# Designing a minibinder against muscle fatty acid-binding protein

The target was muscle fatty acid-binding protein: MSIVGKYEMISSDNFGEYLKAVGVGMIQRNLAEKAKPTVEISESGGKYTLKTLTALKNTEIVFTLGQEFDEETADGRKSKSTMTKEGDKLVHVQKIGDEAATTTREFFPTEMKAVFSAKGVVATRVYKRL

The starting minibinder was: QENKRSDHKNSPYDRRERAILIQEIMAMVRKVAGEVSPEIMRELESMDVDELRELKEQLERFAAQ

The two are predicted to dock like this:
């Protein structure tokens, strides 16, 4: 199944605690829980673009599966990141020094389930496929 | 003599910049949350200009998850 598409968030669980575990401040956590992002994934020429759209700001990540890229985390730290695809799962690993955060996005015909994991804290966000 | 140290955190320039940054951050919070809670207001008022600059940049990026 293609991961290309548009996804609108419909539920979020434990995201504030995940953000706290990775060091995100109180104001940023409050806004993140209220932001209701939309994710758009496209593919061209062997590269993927993952855009995240919110009322505050739109961002994008451009990547090739299996190839490390530089990414700036939400709190402004630089990470060495990879995206790999395992069947209908897109696995996103962000490495900062000896620490890592992982986001696994699993794709179904009608939704995408994103699981965020760092330092033993797990959060889930579910997006409907538009 | 105008050899002022612009890095003085309580200078008139720092106070003006702080006020502007706080207003900008409050506008960002209001756009997403509809209002600025008293807890957020107290947090903003406790920050110096460097902290507010960093917070503004982080808020602009943070909603990307």
């Amino acid at each position: 199944m293609s991961i290309v598409g548009k996804y609108e968030m419909i539920s979020s669980d434990n995201f504030g605690e995940y953000l706290k575990a990775v060091g995100v401040g109180m104001i940023q956590r409050n806004l993140a829980e209220k932001a209701k992002p939309t994710v758009e994934i496209s593919e061209s020429g062997g590269k993927y673009t993952l855009k995240t759209l919110t009322a505050l700001k739109n961002t994008e990540i451009v990547f090739t599966l299996g190839q490390e890229f530089d990414e700036e985390t939400a709190d402004g730290r630089k990470s060495k990141s990879t995206m790999t695809k395992e069947g209908d799962k897109l696995v996103h690993v962000q490495k900062i020094g000896d620490e890592a955060a992982t986001t696994t996005r699993e794709f179904f015909p009608t939704e995408m389930k994103a699981v965020f994991s760092a330092k033993g804290v797990v959060a889930t966000r579910v997006y409907k496929r538009l | 003599q105008e050899n002022k140290r612009s890095d003085h955190k309580n200078s008139p320039y720092d106070r003006r910049e702080r006020a502007i940054l706080i207003q900008e951050i409050m506008a960002m919070v209001r756009k997403v949350a509809g209002e600025v809670s008293p807890e957020i207001m107290r947090e903003l008022e406790s920050m110096d200009v460097d902290e507010l600059r960093e917070l503004k940049e982080q808020l602009e990026r943070f909603a990307a998850q």

Every structure and outcome described here was computed, and none was measured.

## Design 1: glutamate 43 to leucine, phenylalanine 62 to leucine

Swapping the binder's glutamate 43 and phenylalanine 62 to leucine was predicted to weaken binding greatly. Glu43, in the second helix, had rested against the target's Met26 and Ile27. Phe62, in the binder's tail, had nestled among target residues Leu19, Val24, Gln28, Ala32 and Ala74. The variant could not be placed reliably. Leucine may have filled that largely hydrophobic hollow poorly, though either swap could have been responsible. The starting design remained the current lead.

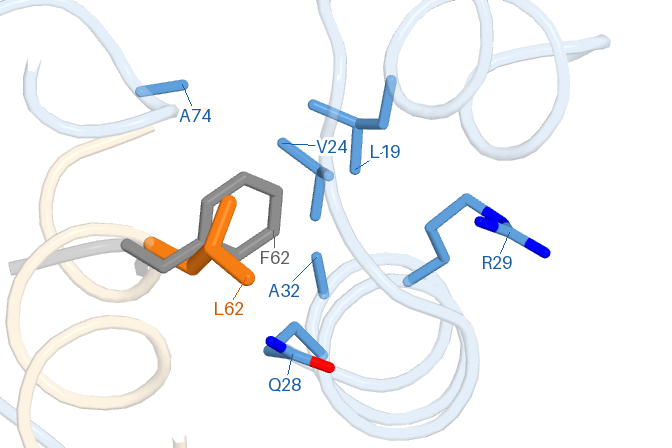
Phenylalanine 62 to leucine, with the old side chain in gray, the new one in orange and target residues including Leu19, Val24 and Ala32 in blue. Dashes in these pictures mark polar contacts in a single prediction; the discussion ignores those that don't recur across predictions.

## Design 2: glutamate 43 to tryptophan, phenylalanine 62 to tyrosine

With glutamate 43 changed to tryptophan and phenylalanine 62 to tyrosine, predicted affinity decreased sharply. Again, no dependable binding arrangement emerged. Tyrosine adds a hydroxyl that can be costly to bury, and tryptophan may have crowded the target's Met26 and Ile27, but there were no new contacts to test either idea against.

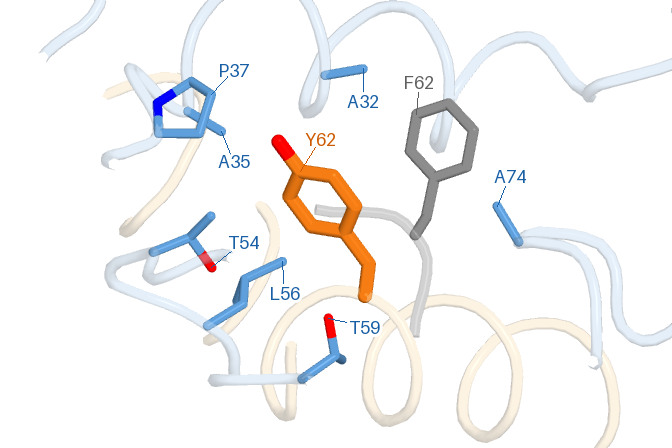
Phenylalanine 62 to tyrosine, overlaid on the earlier design's pose, with target residues including Ala32, Pro37 and Thr54.

## Design 3: leucine 59 to glutamate, phenylalanine 62 to alanine

The design combining leucine 59 to glutamate with phenylalanine 62 to alanine came out far behind in the prediction. Leu59, in the binder's third helix, had touched the target's Ile27, Gln28 and Leu31. Putting a charge beside that greasy patch while removing the Phe62 ring plausibly undermined hydrophobic packing, although the variant's position was too uncertain to tell.

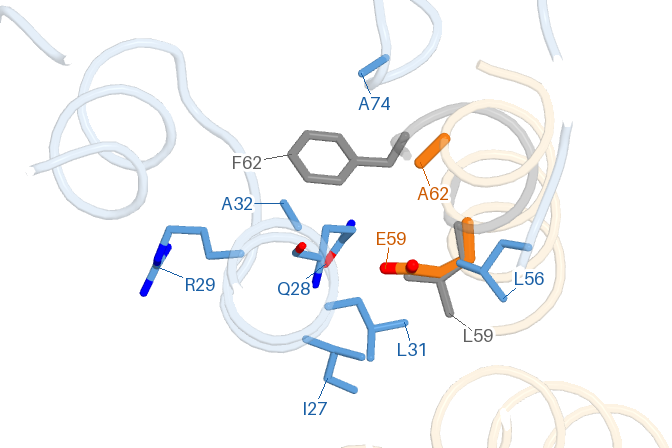
Leucine 59 to glutamate and phenylalanine 62 to alanine, overlaid on the earlier design's pose, with target residues including Ile27, Gln28 and Leu31.

## Design 4: glutamate 43 to lysine, arginine 61 to glutamine

Changing glutamate 43 to lysine and arginine 61 to glutamine increased predicted affinity. Lys43 kept contact with the target's Met26, though not Ile27. At the end of the third helix, Arg61 had formed a salt bridge with the target's Glu72, which Gln61 only grazed. Elsewhere, the binder's Val32 reached target Ala55 and its Gln65 reached target Phe116, while its Gln58 lost a hydrogen bond to the target backbone.

The salt bridge was apparently dispensable, but these mixed changes did not reveal which swap helped. Both were carried forward in the current lead.

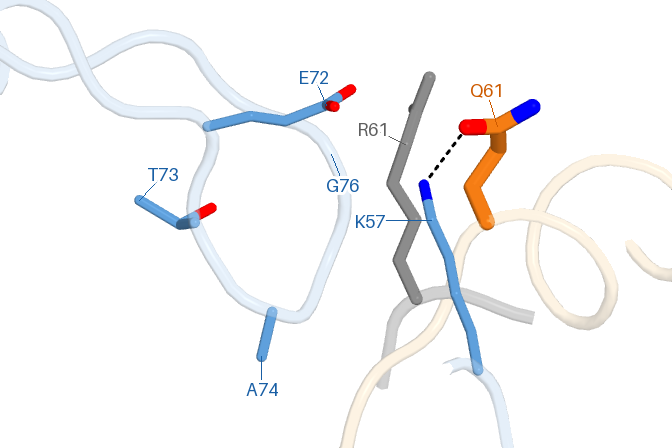
Arginine 61 to glutamine, with target residues including Lys57, Glu72 and Ala74.

## Design 5: phenylalanine 62 to methionine, alanine 64 to phenylalanine

Swapping phenylalanine 62 to methionine and alanine 64 to phenylalanine gave a design expected to be a stronger binder. Met62 kept the target's Gln28 and Ala32 as neighbors but gave up Val24, Leu56 and Ala74. Ala64 had touched only target Ala32, whereas Phe64 also reached Ala35, Thr54, Leu56 and Lys57, and its backbone hydrogen bonded to Thr52.

The new ring spanned a target helix and a nearby loop, which may have more than repaid the contacts lost at position 62. Neither swap was tested alone, and both entered the current lead.

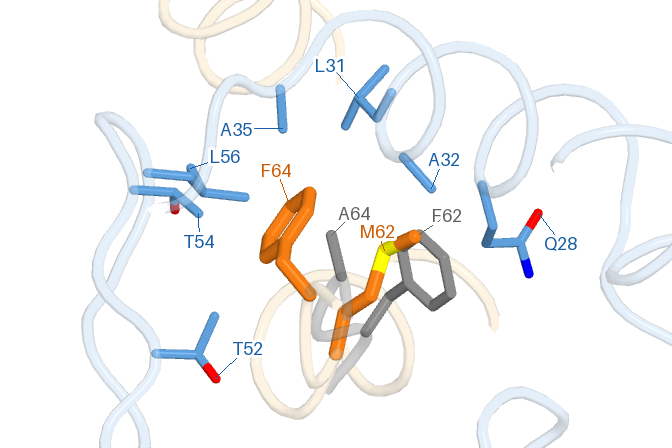
Phenylalanine 62 to methionine and alanine 64 to phenylalanine, with target residues including Ala32, Ala35, Thr54 and Leu56.

## Design 6: lysine 4 to histidine, methionine 28 to leucine

Lysine 4 to histidine, paired with methionine 28 to leucine, was predicted to weaken binding. Position 4, in a loop, made no lasting target contact with either side chain. In the first helix, Leu28 lay against the target's Leu56 just as Met28 had. The binder's Glu39 lost touch with target Met26, but the contacts offered no clear explanation.

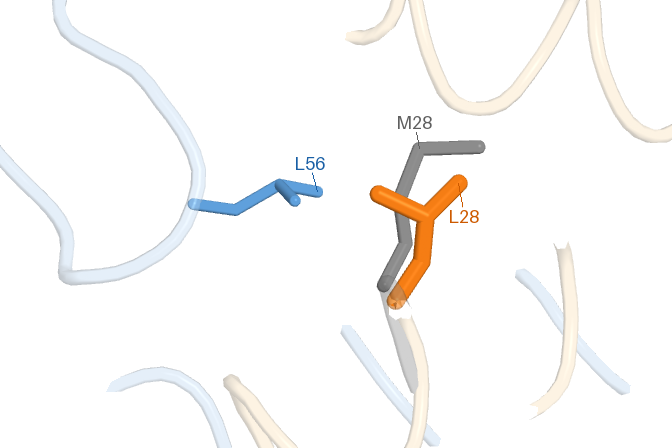
Methionine 28 to leucine, with the target's Leu56.

## Design 7: methionine 28 to valine, methionine 62 to tryptophan

Predicted affinity decreased steeply when methionine 28 went to valine and methionine 62 to tryptophan. Val28 still met the target's Leu56, and Trp62 added that residue to its contacts with Gln28 and Ala32. However, the binder's Val32, Glu39 and Leu59 parted from the target's Lys34, Met26 and Gln28, respectively. The bulky indole may have shifted the binder, or valine, a poorer helix former, may have unsettled the first helix.

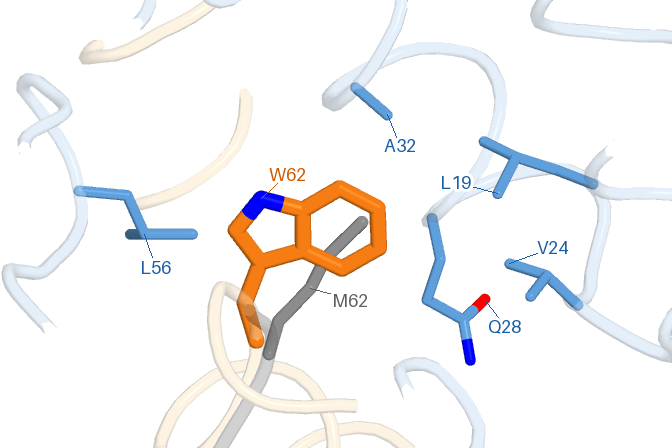
Methionine 62 to tryptophan, with target residues including Gln28, Ala32 and Leu56.

## Design 8: lysine 31 to leucine, glutamine 65 to tyrosine

After swaps of lysine 31 to leucine and glutamine 65 to tyrosine, the design was expected to be a weaker binder. In the binder's first helix, Leu31 touched target Ala55 as well as Leu56. At the tip of the tail, Gln65 had leaned on target Phe116 while its backbone hydrogen bonded to Arg125 and Tyr127. Tyr65 kept only the Tyr127 bond, suggesting that the ring seated the tip less well. Contacts with the target's Met26 and Lys34 were also lost, so the cause may have been broader.

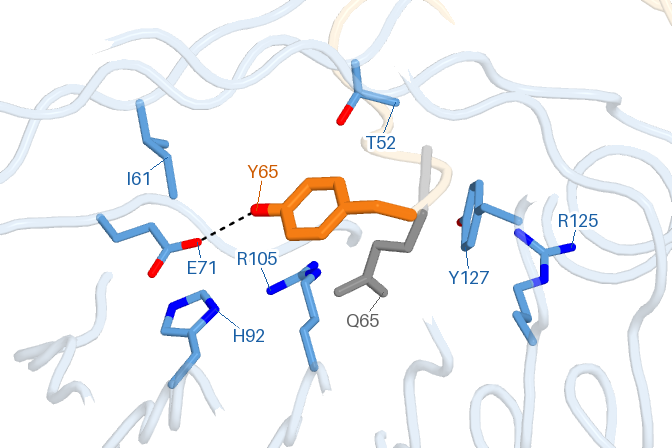
Glutamine 65 to tyrosine, with target residues including Thr52, Arg125 and Tyr127.

## Design 9: isoleucine 40 to arginine, glutamine 58 to isoleucine

Changing isoleucine 40 to arginine and glutamine 58 to isoleucine left the design far behind in the prediction. From the second helix, Ile40 had contacted the target's Met26, Ile27 and Asn30. From the third, Gln58 had hydrogen bonded to target Gln28. The variant had no trustworthy placement, perhaps because one swap brought charge to a mostly nonpolar patch and the other removed a hydrogen-bonding side chain.

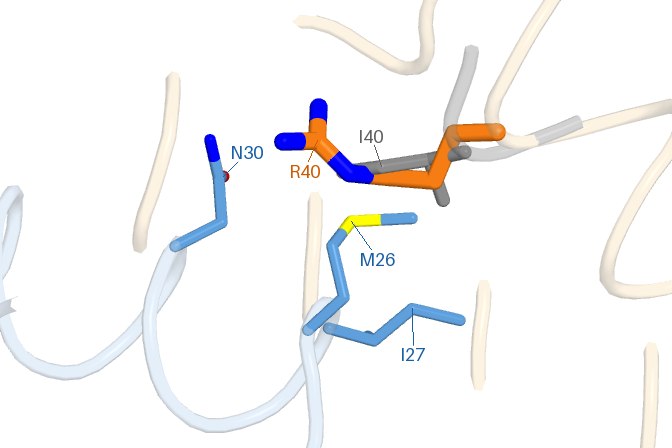
Isoleucine 40 to arginine, overlaid on the earlier design's pose, with the target's Met26, Ile27 and Asn30.

## Design 10: valine 32 to isoleucine, glutamine 65 to asparagine

Valine 32 to isoleucine and glutamine 65 to asparagine left predicted affinity about unchanged. In the first helix, Ile32 retained the target's Leu31, Lys34, Ala35 and Leu56 and added Ala55. Asn65 held on to target Phe116 and Tyr127 but lost the Arg125 bond, and the binder's Phe64 slipped away from target Lys57. These conservative swaps seemed tolerated, but neither was kept.

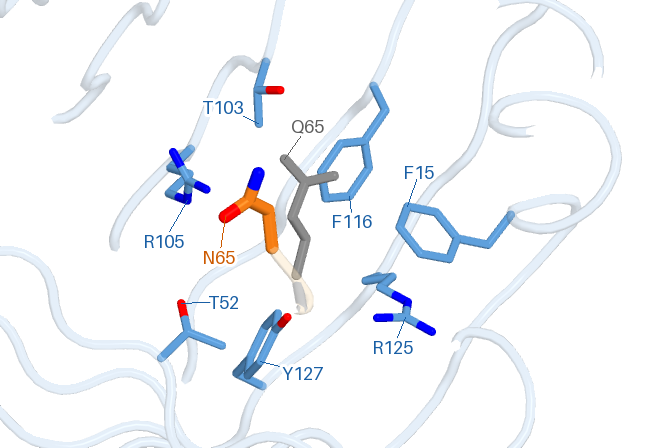
Glutamine 65 to asparagine, with target residues including Phe116, Arg125 and Tyr127.

## Design 11: leucine 59 to alanine, glutamine 65 to arginine

Swapping leucine 59 to alanine and glutamine 65 to arginine was predicted to weaken binding severely. Leu59 had rested on target Gln28, while Ala59 merely brushed Leu31 and Leu56. Arg65 traded target Phe116 for Phe15 and lost the backbone bond to Arg125. New hydrogen bonds from the binder's Lys31 and Gln58 to the target backbone evidently did not compensate. Alanine may have left a gap, and arginine may have been unwelcome near the target's positively charged Arg125.

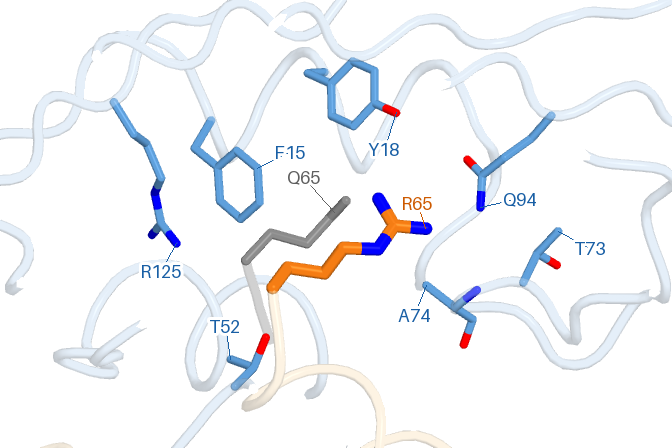
Glutamine 65 to arginine, with target residues including Phe15, Tyr18 and Arg125.

## Design 12: methionine 28 to leucine, leucine 59 to isoleucine, alanine 63 to lysine

Together, methionine 28 to leucine, leucine 59 to isoleucine and alanine 63 to lysine came out ahead in the prediction. Leu28 only skimmed target Leu56, but position 59 switched from the target's Gln28 to its hydrophobic Leu31. In the tail, Lys63 lay against target Thr59, which alanine had hardly reached. The binder's Met62 also gained target Leu31, and its Gln65 gained target Phe15.

Snugger packing around the third helix and tail was a plausible reason, though no single swap could be credited. All three joined the current lead.

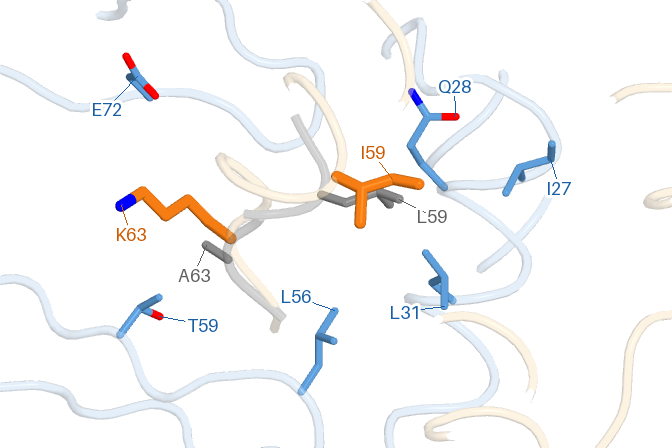
Leucine 59 to isoleucine and alanine 63 to lysine, with target residues including Gln28, Leu31 and Thr59.

## Design 13: alanine 33 to phenylalanine, leucine 55 to valine, glutamine 61 to arginine

A much weaker binder was expected from alanine 33 to phenylalanine, leucine 55 to valine and glutamine 61 to arginine. In the first helix, Ala33 had touched only target Lys34, and Phe33 spread onto Asn30 and Leu31. In the third, Val55 kept target Ile27 but lost Gln28, while Arg61 restored the salt bridge to Glu72. Meanwhile, the binder's Val32, Met62 and Gln65 lost the target's Ala35, Leu31 and Phe15, respectively. The local gains may have come at the expense of the overall fit.

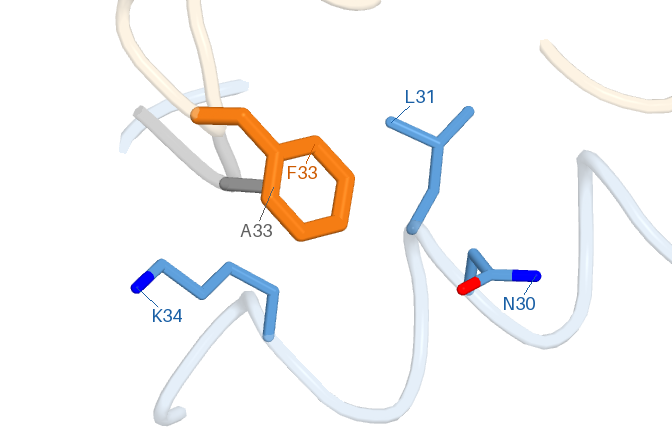
Alanine 33 to phenylalanine, with the target's Asn30, Leu31 and Lys34.

## Design 14: valine 32 to isoleucine, glutamate 39 to lysine, glutamine 61 to arginine

With valine 32 changed to isoleucine, glutamate 39 to lysine and glutamine 61 to arginine, the design came out about level in the prediction. Ile32 again added target Ala55. In the second helix, Lys39 touched target Met26 as glutamate had, suggesting that charge mattered little there. Arg61 only grazed target Lys57 and Glu72, and the binder's Gln65 lost its bond to target Arg125. The current lead stayed in place.

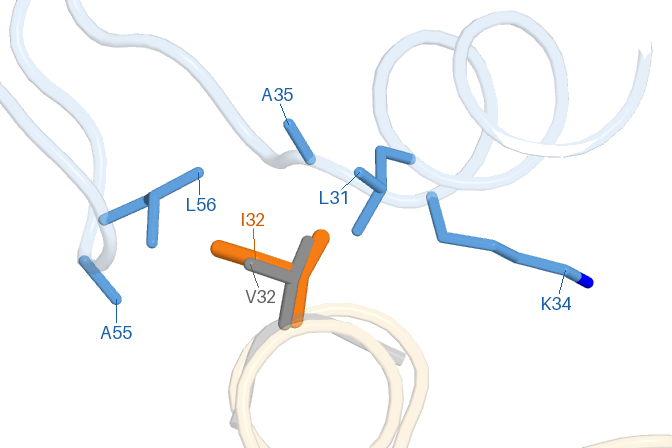
Valine 32 to isoleucine, with the target's Leu31, Lys34, Ala35, Ala55 and Leu56.

## Design 15: valine 32 to isoleucine, alanine 33 to phenylalanine, glutamine 61 to arginine

Combining valine 32 to isoleucine, alanine 33 to phenylalanine and glutamine 61 to arginine greatly decreased predicted affinity. Ile32 matched valine's contacts, and Arg61 paired with target Glu72. Phe33 again reached the target's Asn30 and Leu31, while the binder's Ile40 lost Asn30. Since the other two swaps had been tolerated in design 14, suspicion fell on the ring.

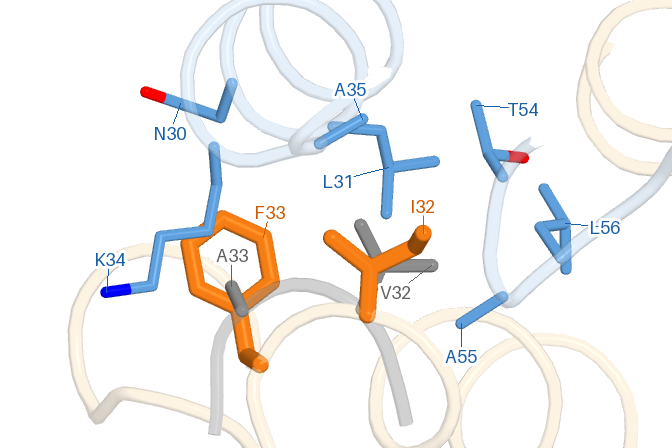
Valine 32 to isoleucine and alanine 33 to phenylalanine, with target residues including Asn30, Leu31, Lys34 and Leu56.

## Design 16: alanine 33 to phenylalanine, glutamine 61 to arginine

Alanine 33 to phenylalanine with glutamine 61 to arginine was predicted to weaken binding by a wide margin. Arg61 formed the salt bridge to target Glu72 and hydrogen bonded to the backbone of Gly76. Once more, Phe33 covered the target's Asn30, Leu31 and Lys34, and the binder's Ile40 lost Asn30. The ring may have acted as a wedge against the target helix, although it was never tested without Arg61.

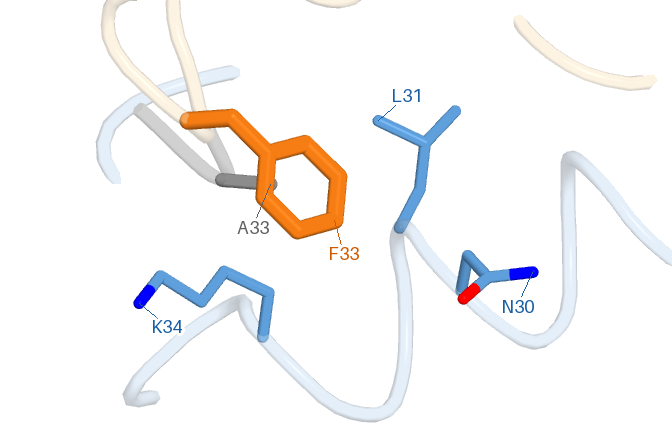
Alanine 33 to phenylalanine, beside target residues Asn30, Leu31 and Lys34.

## The final design

Design 12 was the best overall, and was expected to be a far stronger binder than the start: QENKRSDHKNSPYDRRERAILIQEIMALVRKVAGEVSPEIMRKLESMDVDELRELKEQIEQMKFQ

Its interface was predicted with confidence. It carried methionine 28 to leucine, glutamate 43 to lysine, leucine 59 to isoleucine, arginine 61 to glutamine, phenylalanine 62 to methionine, alanine 63 to lysine and alanine 64 to phenylalanine.

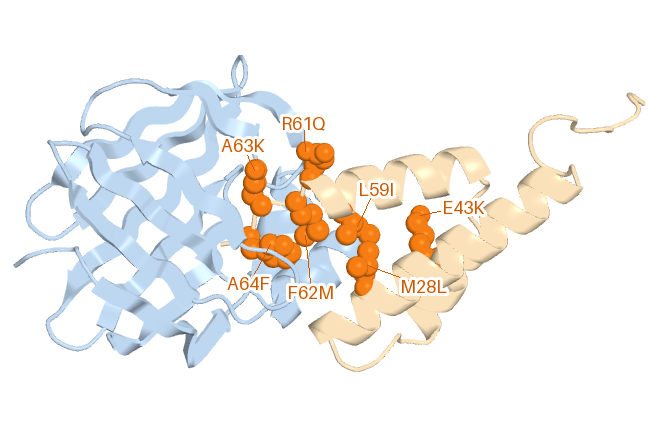
The whole final complex, with the target in pale blue, the binder in pale orange and side chains that differ from the start as orange spheres.

## What this target wants from a binder

The predictions favored hydrophobic cover for the target helix running from Met26 to Ala35. The binder supplied it with Val29, Val32, Ile40, Leu44, Leu55 and Ile59, alongside a small Ala33 and a polar Gln58 that hydrogen bonded to target Gln28.

In the tail, they favored a flexible Met62 paired with an aromatic Phe64, whose ring reached the target loop around Leu56. Lys63 lay along target Thr59. A neutral amide suited position 65, where glutamine touched the target's Phe15 and Phe116 and bonded through its backbone to Arg125 and Tyr127.

Because swaps always came in groups, the warnings are inferences. The predictions disfavored designs with a bulky ring at binder position 33, charge at 40 or 59, alanine at 59, or tyrosine or arginine at 65. Designs with leucine, tyrosine, alanine or tryptophan at 62 also fell far behind. A salt bridge to target Glu72 appeared unnecessary, and the predictions generally favored preserving the fit of the helices and tail over adding a local contact.